# Replacing residues in a minibinder for a bacterial DUF4879 domain-containing protein

Target sequence: MLSIPTPSAVNQHQTKGIVRKARAQGLQYLQVAAVLSASGGWESIGAYQMATSRDHGGGSLRVVTEEIGYGNVLVARMNGILLPASANYQNESICFNGRAATTRCSPGQTVVGYRRYWKLDGNQRGTFSYQNTSMNSPWNTMSDSIYIQ

Starting binder sequence: MPRFAIEIVPVKDADGNPLIRMELYDKETGEVPNSVIVFPEVFEEKLRDLRRLLEELDREAEEAEQ

Computed backbone of the complex, before any changes:
Amino acid sequence: MLSIPTPSAVNQHQTKGIVRKARAQGLQYLQVAAVLSASGGWESIGAYQMATSRDHGGGSLRVVTEEIGYGNVLVARMNGILLPASANYQNESICFNGRAATTRCSPGQTVVGYRRYWKLDGNQRGTFSYQNTSMNSPWNTMSDSIYIQ
Amino acid sequence: MPRFAIEIVPVKDADGNPLIRMELYDKETGEVPNSVIVFPEVFEEKLRDLRRLLEELDREAEEAEQ
Repeated sequence: MLSIPTPSAVNQHQTKGIVRKARAQGLQYLQVAAVLSASGGWESIGAYQMATSRDHGGGSLRVVTEEIGYGNVLVARMNGILLPASANYQNESICFNGRAATTRCSPGQTVVGYRRYWKLDGNQRGTFSYQNTSMNSPWNTMSDSIYIQ
Repeated sequence: MPRFAIEIVPVKDADGNPLIRMELYDKETGEVPNSVIVFPEVFEEKLRDLRRLLEELDREAEEAEQ
């Protein structure tokens, strides 16, 4: 992850360090960020949350994941079954602005990761899982999952 | 009712260090105009920025309904 200590004295160096870490130290962050459905609406998912707290039953279901680092082996599954590549229907760049990673990218900011949207329409309750593997040394794999009620 | 909301969620990096994710989302569409991941020490600064954006988006949505 972007393991930035309190950087008040070294902001410019920390900015360059974060870009270098994303390119040279593999994936630093990967999490399920949200579950969205017609029935349950928007539900943000925390790092320690193992299941949704709302009922997301029905035919409309979307999941959002976020990652920091550069991965090129995207694997998403619903109830253990590999999702087609087309399930990943939208991706937003995450940029570093000197103090935060944000999806509101401005000119001159470095892309450091992605927020990815997954279409699960037609799937029922169960476990969504996602993993990616860094395209850079150390080629680490990160994963996260959520049980969707 | 306000159309946009901010969710604040504790998360962690690969080494287990605490981070904060903030999502400004559209309650009607589920779109997220801004998602921000910060260290805890910059949280209040970035929350203020995000609240300003929320107020602008709510105002624009109200104007569009006329």

The target is a bacterial DUF4879 domain-containing protein. Its site combines a strand surface bearing Tyr29, Trp42 and Arg115 with a loop stretch from Arg99 to Arg104. The 66-residue binder meets it with three strands and a helix.

All structures and binding effects here are computed, not measured. Each step is made on the running best and compared with it.

## Step 1: F39L

Problem: Binder loop residue Phe39 has no stable target contact. Is F39L predicted to improve on the starting design?

Solution: Yes, a large improvement, and it becomes the running best. Leu39 has no stable contact either, so the contacts do not explain the gain.

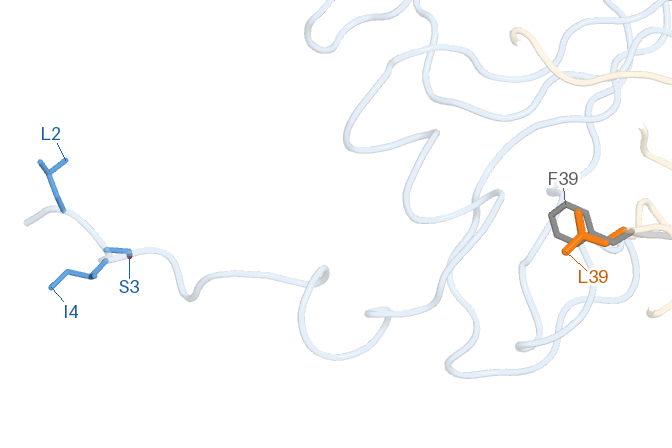
F39L, with the old side chain gray, the new one orange, and target Leu2, Ser3 and Ile4 blue. Each close-up shows one of several predicted models, with close polar atoms joined by dashes; the discussion ignores those that don't recur across predictions.

## Step 2: S35W+V38Y+E45D

Problem: In the binder's third strand, Ser35 hydrogen-bonds to target Glu66, Thr103 and Arg115, and Val38 rests on target Ala100. Binder helix residue Glu45 forms a salt bridge with target Arg99. True or false: S35W+V38Y+E45D weakens predicted binding.

Solution: True, it becomes far weaker, and no reliable bound arrangement emerges. Crowding by the aromatic rings or aspartate's shorter reach could be responsible, but their effects cannot be separated.

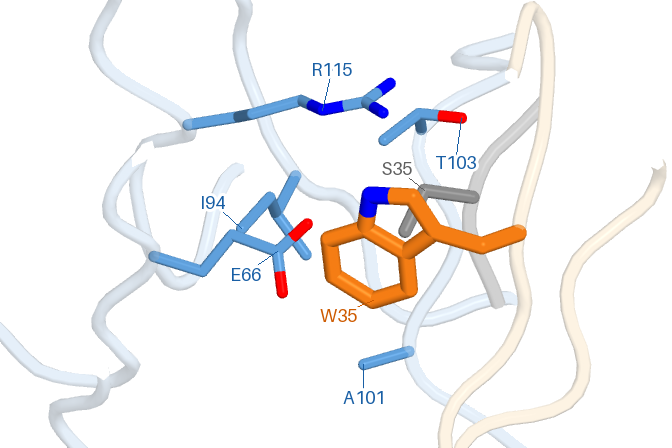
S35W with target Glu66, Thr103 and Arg115.

## Step 3: V32E+I37V+E45Y

Problem: Binder loop residue Val32 touches target Trp42 and Arg115. Binder Ile37 meets target Tyr29 and pairs backbones with target Ala101, while binder Glu45 bridges to target Arg99. Assess whether V32E+I37V+E45Y damages binding.

Solution: It does; predicted binding suffers badly, and the binder cannot be placed with confidence. Lost nonpolar packing or lost charge pairing may contribute, though no single replacement can be blamed.

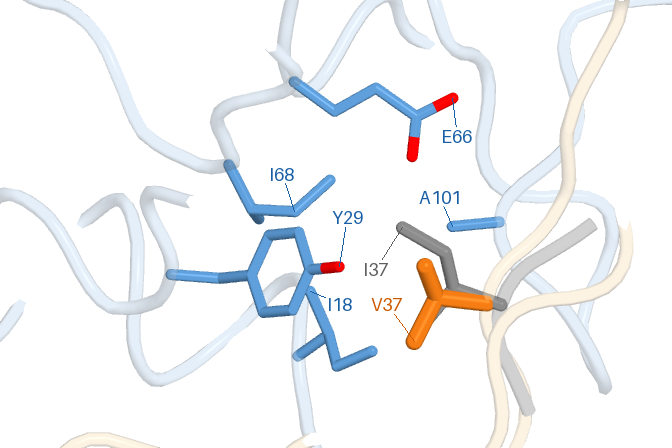
I37V laid onto the earlier pose, with target Tyr29, Ile68 and Ala101.

## Step 4: N34E

Problem: Asn34, in the binder's third strand, hydrogen-bonds to target Thr102 and Thr103 and lies against target Arg104. What happens to affinity when N34E is introduced?

Solution: Predicted affinity rises sharply, and N34E is carried forward. Glu34 keeps the bond to target Thr102 and adds a salt bridge to its packing against target Arg104, the likely source of the gain. Binder Val36 also gains contact with target Thr102, while binder Lys46 leaves target Ala100.

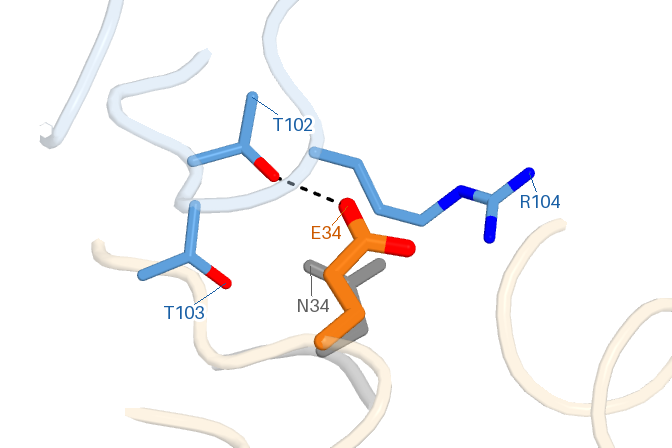
N34E with target Thr102, Thr103 and Arg104.

## Step 5: V32L

Problem: Binder loop residue Val32 now leans on target Trp42. In what direction, if any, would V32L move binding?

Solution: Downward, in the prediction. Leu32 touches the same ring, so the contacts offer little explanation; the more compact valine may fit this loop better.

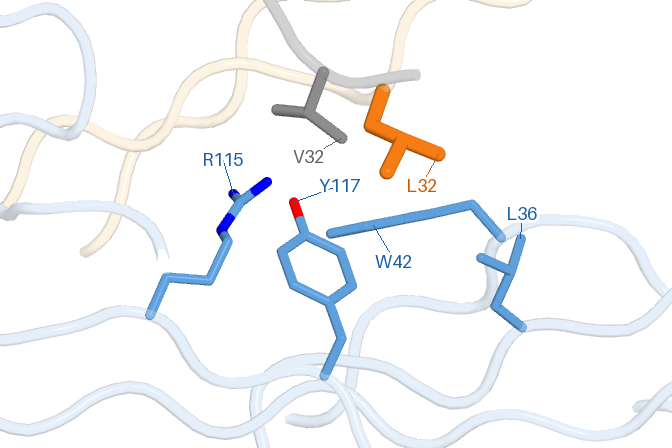
V32L with target Trp42, Arg115 and Tyr117.

## Step 6: R21S

Problem: Arg21, in the binder's second strand, hydrogen-bonds to the backbone of target Ala33 and Ile45. Is R21S predicted to improve on the running best?

Solution: No, it is a long step backward, leaving no dependable model of the complex. Serine is probably too short to reach the backbone oxygens that arginine ties together.

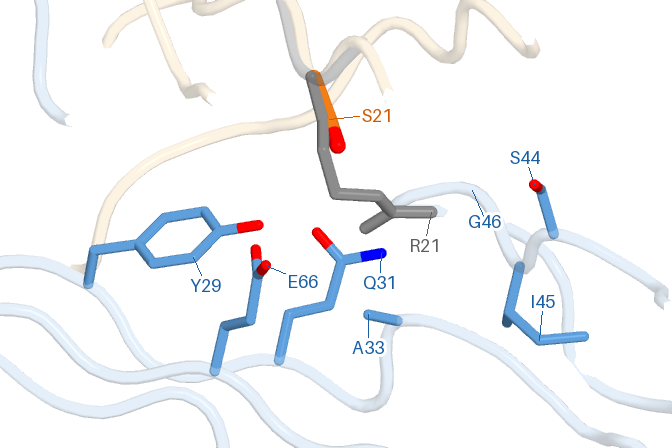
R21S laid onto the earlier pose, with target Gln31, Ala33 and Ile45.

## Step 7: K12I

Problem: Lys12, in the binder's first strand, lies against target Tyr48. True or false: K12I makes this a weaker binder.

Solution: False; its predicted binding barely shifts, and the running best stays. Ile12 touches target Ala47 and Tyr48, and its backbone bonds to target Gln31. Either side chain's hydrocarbon portion may serve against the tyrosine.

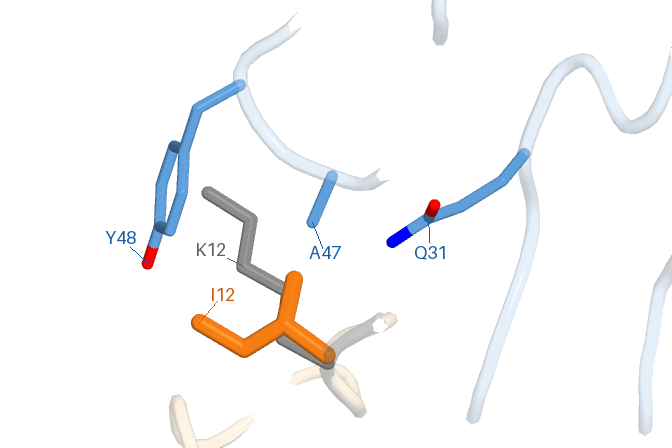
K12I with target Gln31, Ala47 and Tyr48.

## Step 8: E45R

Problem: Glu45, on the binder's helix, pairs with target Arg99. Assess whether E45R damages binding.

Solution: It does; modelled binding suffers greatly. Arg45 finds no lasting partner and the binder shifts, separating its Val11 from target Gln31 and breaking its Glu34 salt bridge with target Arg104. Turning attraction to target Arg99 into repulsion is the likely cause.

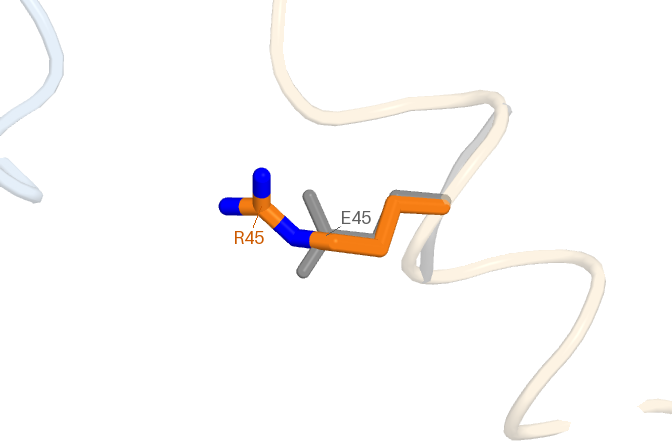
E45R with the old binder laid onto the new pose and no target residue close enough to draw.

## Step 9: V11T+K12R+E23Q

Problem: Binder Val11 touches target Tyr29 and Gln31, and binder Lys12 touches target Tyr48. Glu23, in the binder's second strand, contacts target Trp42 and Ser44 and forms a salt bridge with target Arg115, close to target Glu66. What happens to affinity with V11T+K12R+E23Q?

Solution: Computed affinity rises, and all three replacements join the running best. Thr11 hydrogen-bonds to target Gln31, while Arg12 only grazes the target. Gln23 stays against target Trp42 and bonds to target Arg115 and the backbone of target Ala33. The new bonds and relief of repulsion from target Glu66 may help, but no replacement is tested alone.

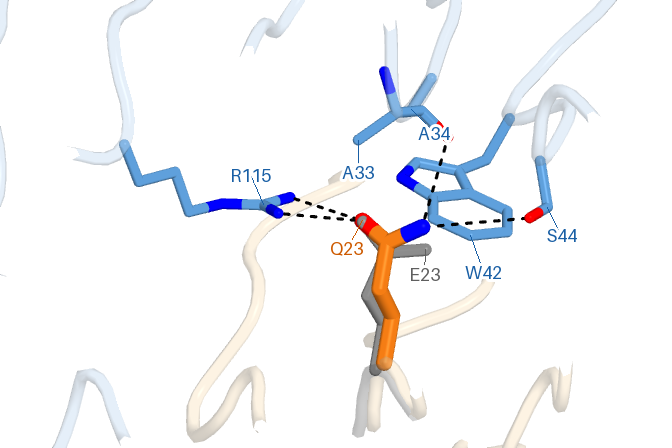
E23Q with target Ala33, Trp42 and Arg115.

## Step 10: V36W

Problem: Val36, in the binder's third strand, rests on target Thr102. Which way, if at all, would V36W move binding?

Solution: Predicted binding moves steeply downward. Trp36 adds contact with target Ala100 and a hydrogen bond to target Thr102, but the binder's first strand loses interactions with target Gln31, Ser44 and Gly46. Accommodating the large ring may unsettle the rest of the interface.

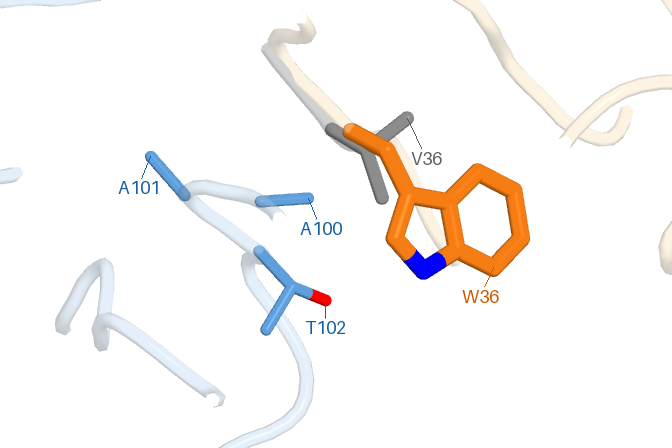
V36W with target Ala100, Ala101 and Thr102.

## Step 11: I37M

Problem: Ile37, in the binder's third strand, sits against target Tyr29 and Ile68 and pairs backbones with target Ala101. Is I37M predicted to improve on the running best?

Solution: No, the two are roughly equal, so isoleucine stays. Met37 preserves these contacts, suggesting that a nonpolar side chain of similar size can do the same job.

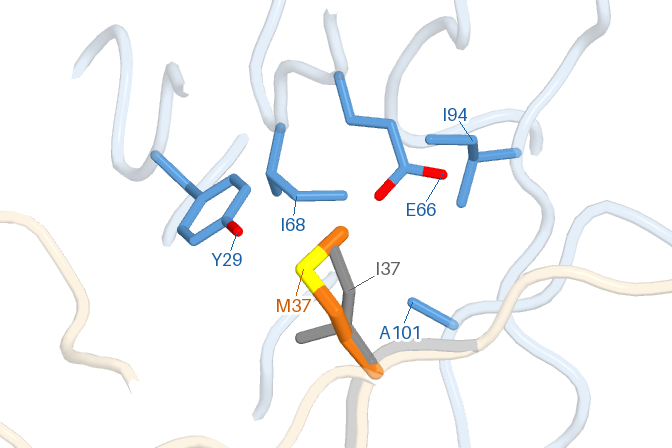
I37M with target Tyr29, Ile68 and Ala101.

## Step 12: V32W

Problem: Binder loop residue Val32 now lies against target Arg115. True or false: V32W weakens binding.

Solution: True, it is predicted to become much weaker, although Trp32 reaches target Ala34, Trp42 and Arg115. Together with the leucine result, this suggests that the position tolerates bulk poorly, even when bulk adds contacts.

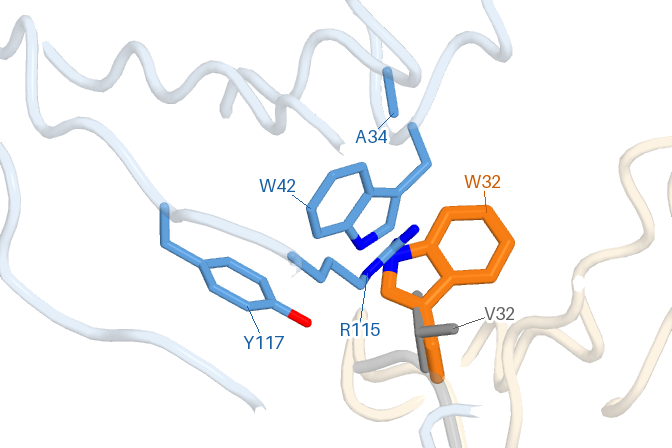
V32W with target Ala34, Trp42 and Arg115.

## Step 13: E34L

Problem: Binder strand residue Glu34 hydrogen-bonds to target Thr102 and pairs with target Arg104. Assess whether E34L damages binding.

Solution: It does; computed binding suffers heavily. Leu34 still touches target Arg104 but makes neither polar interaction. This supports the inference that the carboxylate is what makes glutamate valuable here.

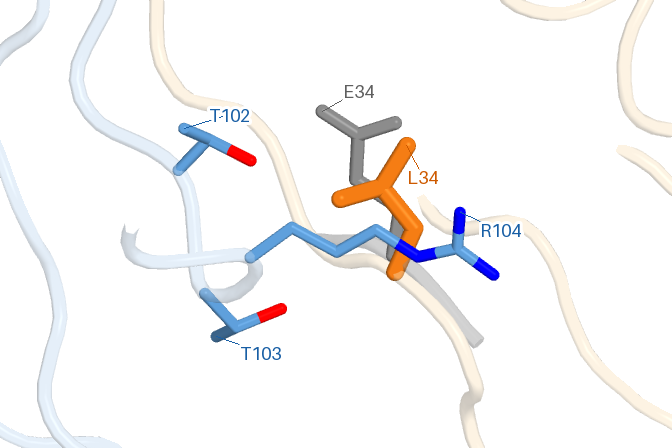
E34L with target Thr102, Thr103 and Arg104.

## Step 14: K46M

Problem: Lys46, on the binder's helix, only brushes target Asn97. What happens to affinity when K46M is introduced?

Solution: Predicted affinity falls sharply. Met46 settles against target Arg99, while the binder's first strand loses contact with target Ser44 and Gly46, and binder Asp15 loses its salt bridge to target Lys21. These distant losses may outweigh new contacts with target Tyr29 and Tyr48, though their cause is unclear.

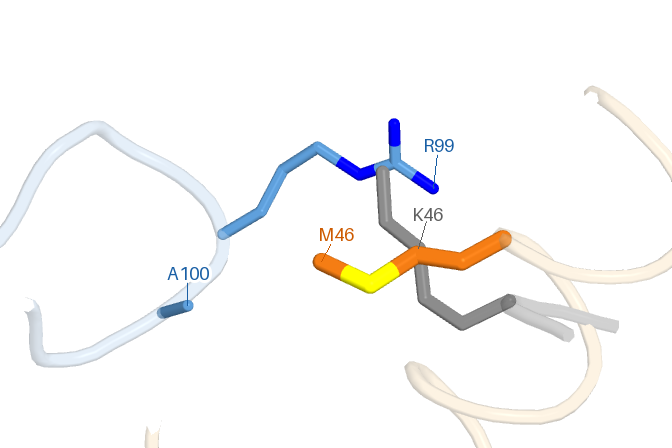
K46M with the old binder laid onto the new pose, beside target Arg99 and Ala100.

## Step 15: P33E+I37V+L53A

Problem: Binder loop residue Pro33 skims target Thr103 and Arg104, binder Ile37 meets target Tyr29 and Ile68, and binder helix residue Leu53 rests on target Arg104. In what direction, if any, would P33E+I37V+L53A move binding?

Solution: Far downward, as modelled. Glu33 hardly reaches the target, Val37 keeps isoleucine's partners, and Ala53 loses contact. Reduced packing or a loop loosened without proline could contribute, but the shares are unknown.

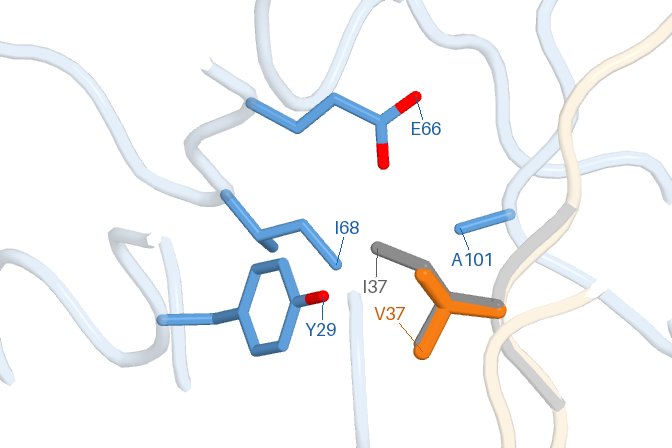
I37V with target Tyr29, Ile68 and Ala101.

## Step 16: L53D

Problem: Leu53, on the binder's helix, lies against target Arg104. Is L53D predicted to improve on the running best?

Solution: No, it is a step backward, even though Asp53 forms a salt bridge with target Arg104. That arginine already pairs with binder Glu34, so a second acid may be worth less than leucine's nonpolar cover.

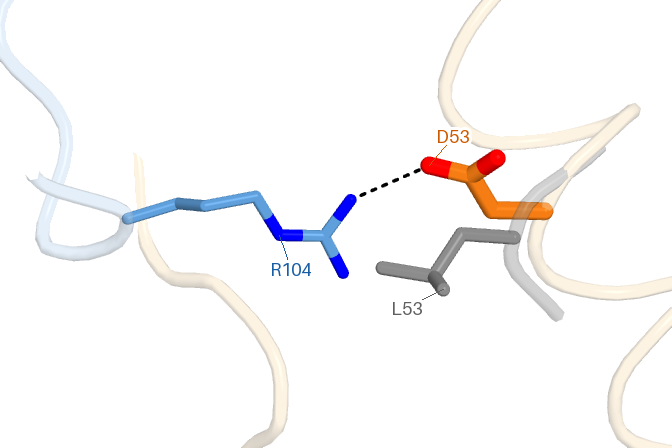
L53D with target Arg104.

## Step 17: N17D

Problem: Asn17, in the binder's second strand, makes glancing contact with target Lys21. True or false: N17D weakens binding.

Solution: False; predicted binding hardly changes, and asparagine stays. Asp17 gains a salt bridge to target Lys21, perhaps a redundant one, since binder Asp13 and Asp15 already engage that lysine.

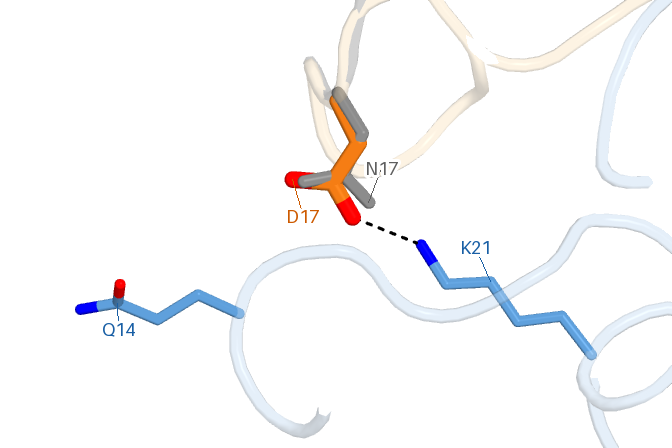
N17D with target Gln14 and Lys21.

## Step 18: D13E+Q23R+E45L

Problem: Binder Asp13, in the first strand, pairs with target Lys21, and binder Glu45 with target Arg99. Binder Gln23 touches target Trp42 and bonds to target Ala33 and Arg115. Assess whether D13E+Q23R+E45L damages binding.

Solution: It does; predicted binding suffers severely, and the binder shifts. Glu13 and Leu45 make only faint contacts, and Arg23 keeps just the contact with target Trp42. The lost salt bridges and hydrogen bonds probably matter, but no replacement can be singled out.

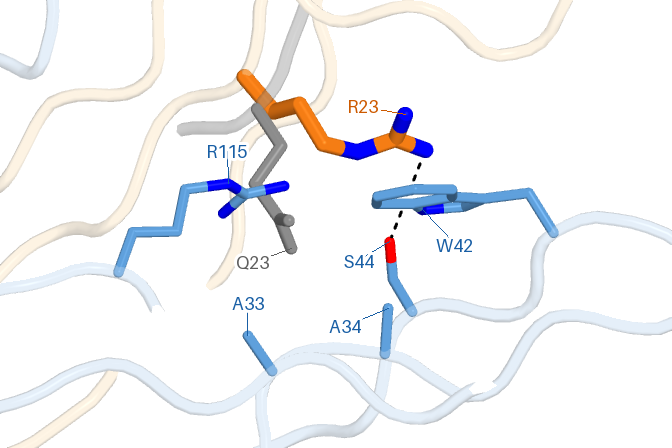
Q23R with target Ala33, Trp42 and Arg115.

## Step 19: V42G

Problem: Val42, on the binder's helix, leans on target Arg99. What happens to affinity when V42G is introduced?

Solution: Predicted affinity falls. Gly42 has no lasting target contact. Losing the side chain likely costs packing, and glycine may also destabilize the helix.

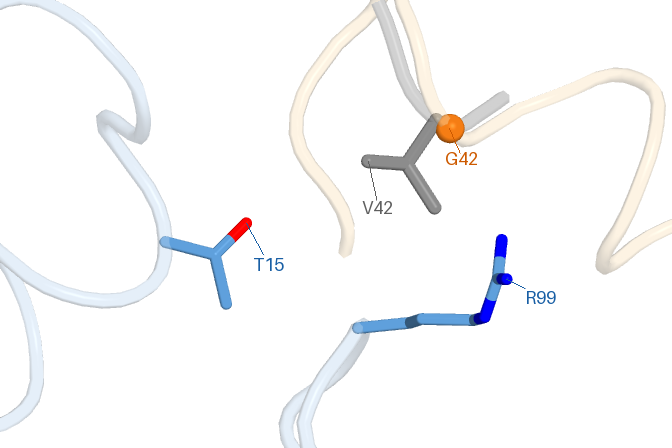
V42G with target Thr15 and Arg99.

## The resulting design

The best design overall carries V11T+K12R+E23Q+N34E+F39L. It is predicted to bind far better than the start, with a confidently modelled interface.

Final sequence: MPRFAIEIVPTRDADGNPLIRMQLYDKETGEVPESVIVLPEVFEEKLRDLRRLLEELDREAEEAEQ

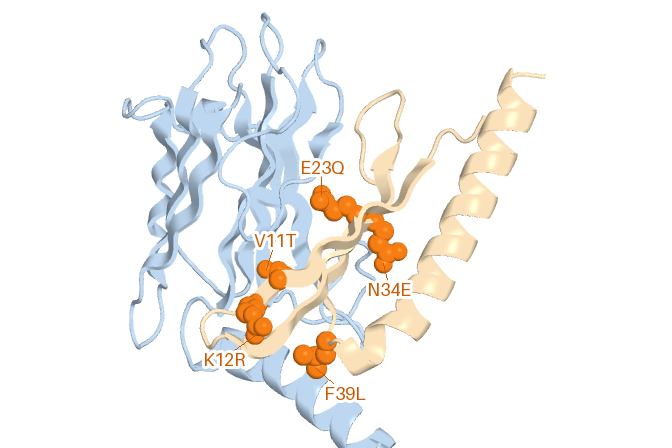
The whole final complex, with the target pale blue, the binder pale orange, and side chains that differ from the start as orange spheres.

## What this target wants from a binder

The predictions favor glutamates at binder positions 34 and 45, paired with target Arg104 and Arg99, with binder Leu53 and Val42 supplying nonpolar packing against those same arginines. They also favor the long reach of binder Arg21 to the target backbone.

In the binder's third strand, the best model keeps the small, hydrogen-bonding Ser35 and a medium-sized nonpolar residue at 37, where methionine does about as well as isoleucine. Binder Thr11, Arg12 and Gln23 are favored as a set, and binder Leu39 is favored for reasons the contacts do not reveal.

The predictions disfavor extra bulk at binder positions 32 and 36, leucine at 34, arginine at 45, methionine at 46, glycine at 42 and aspartate at 53. An added contact or salt bridge does not by itself improve predicted binding, particularly when it duplicates or displaces an existing interaction.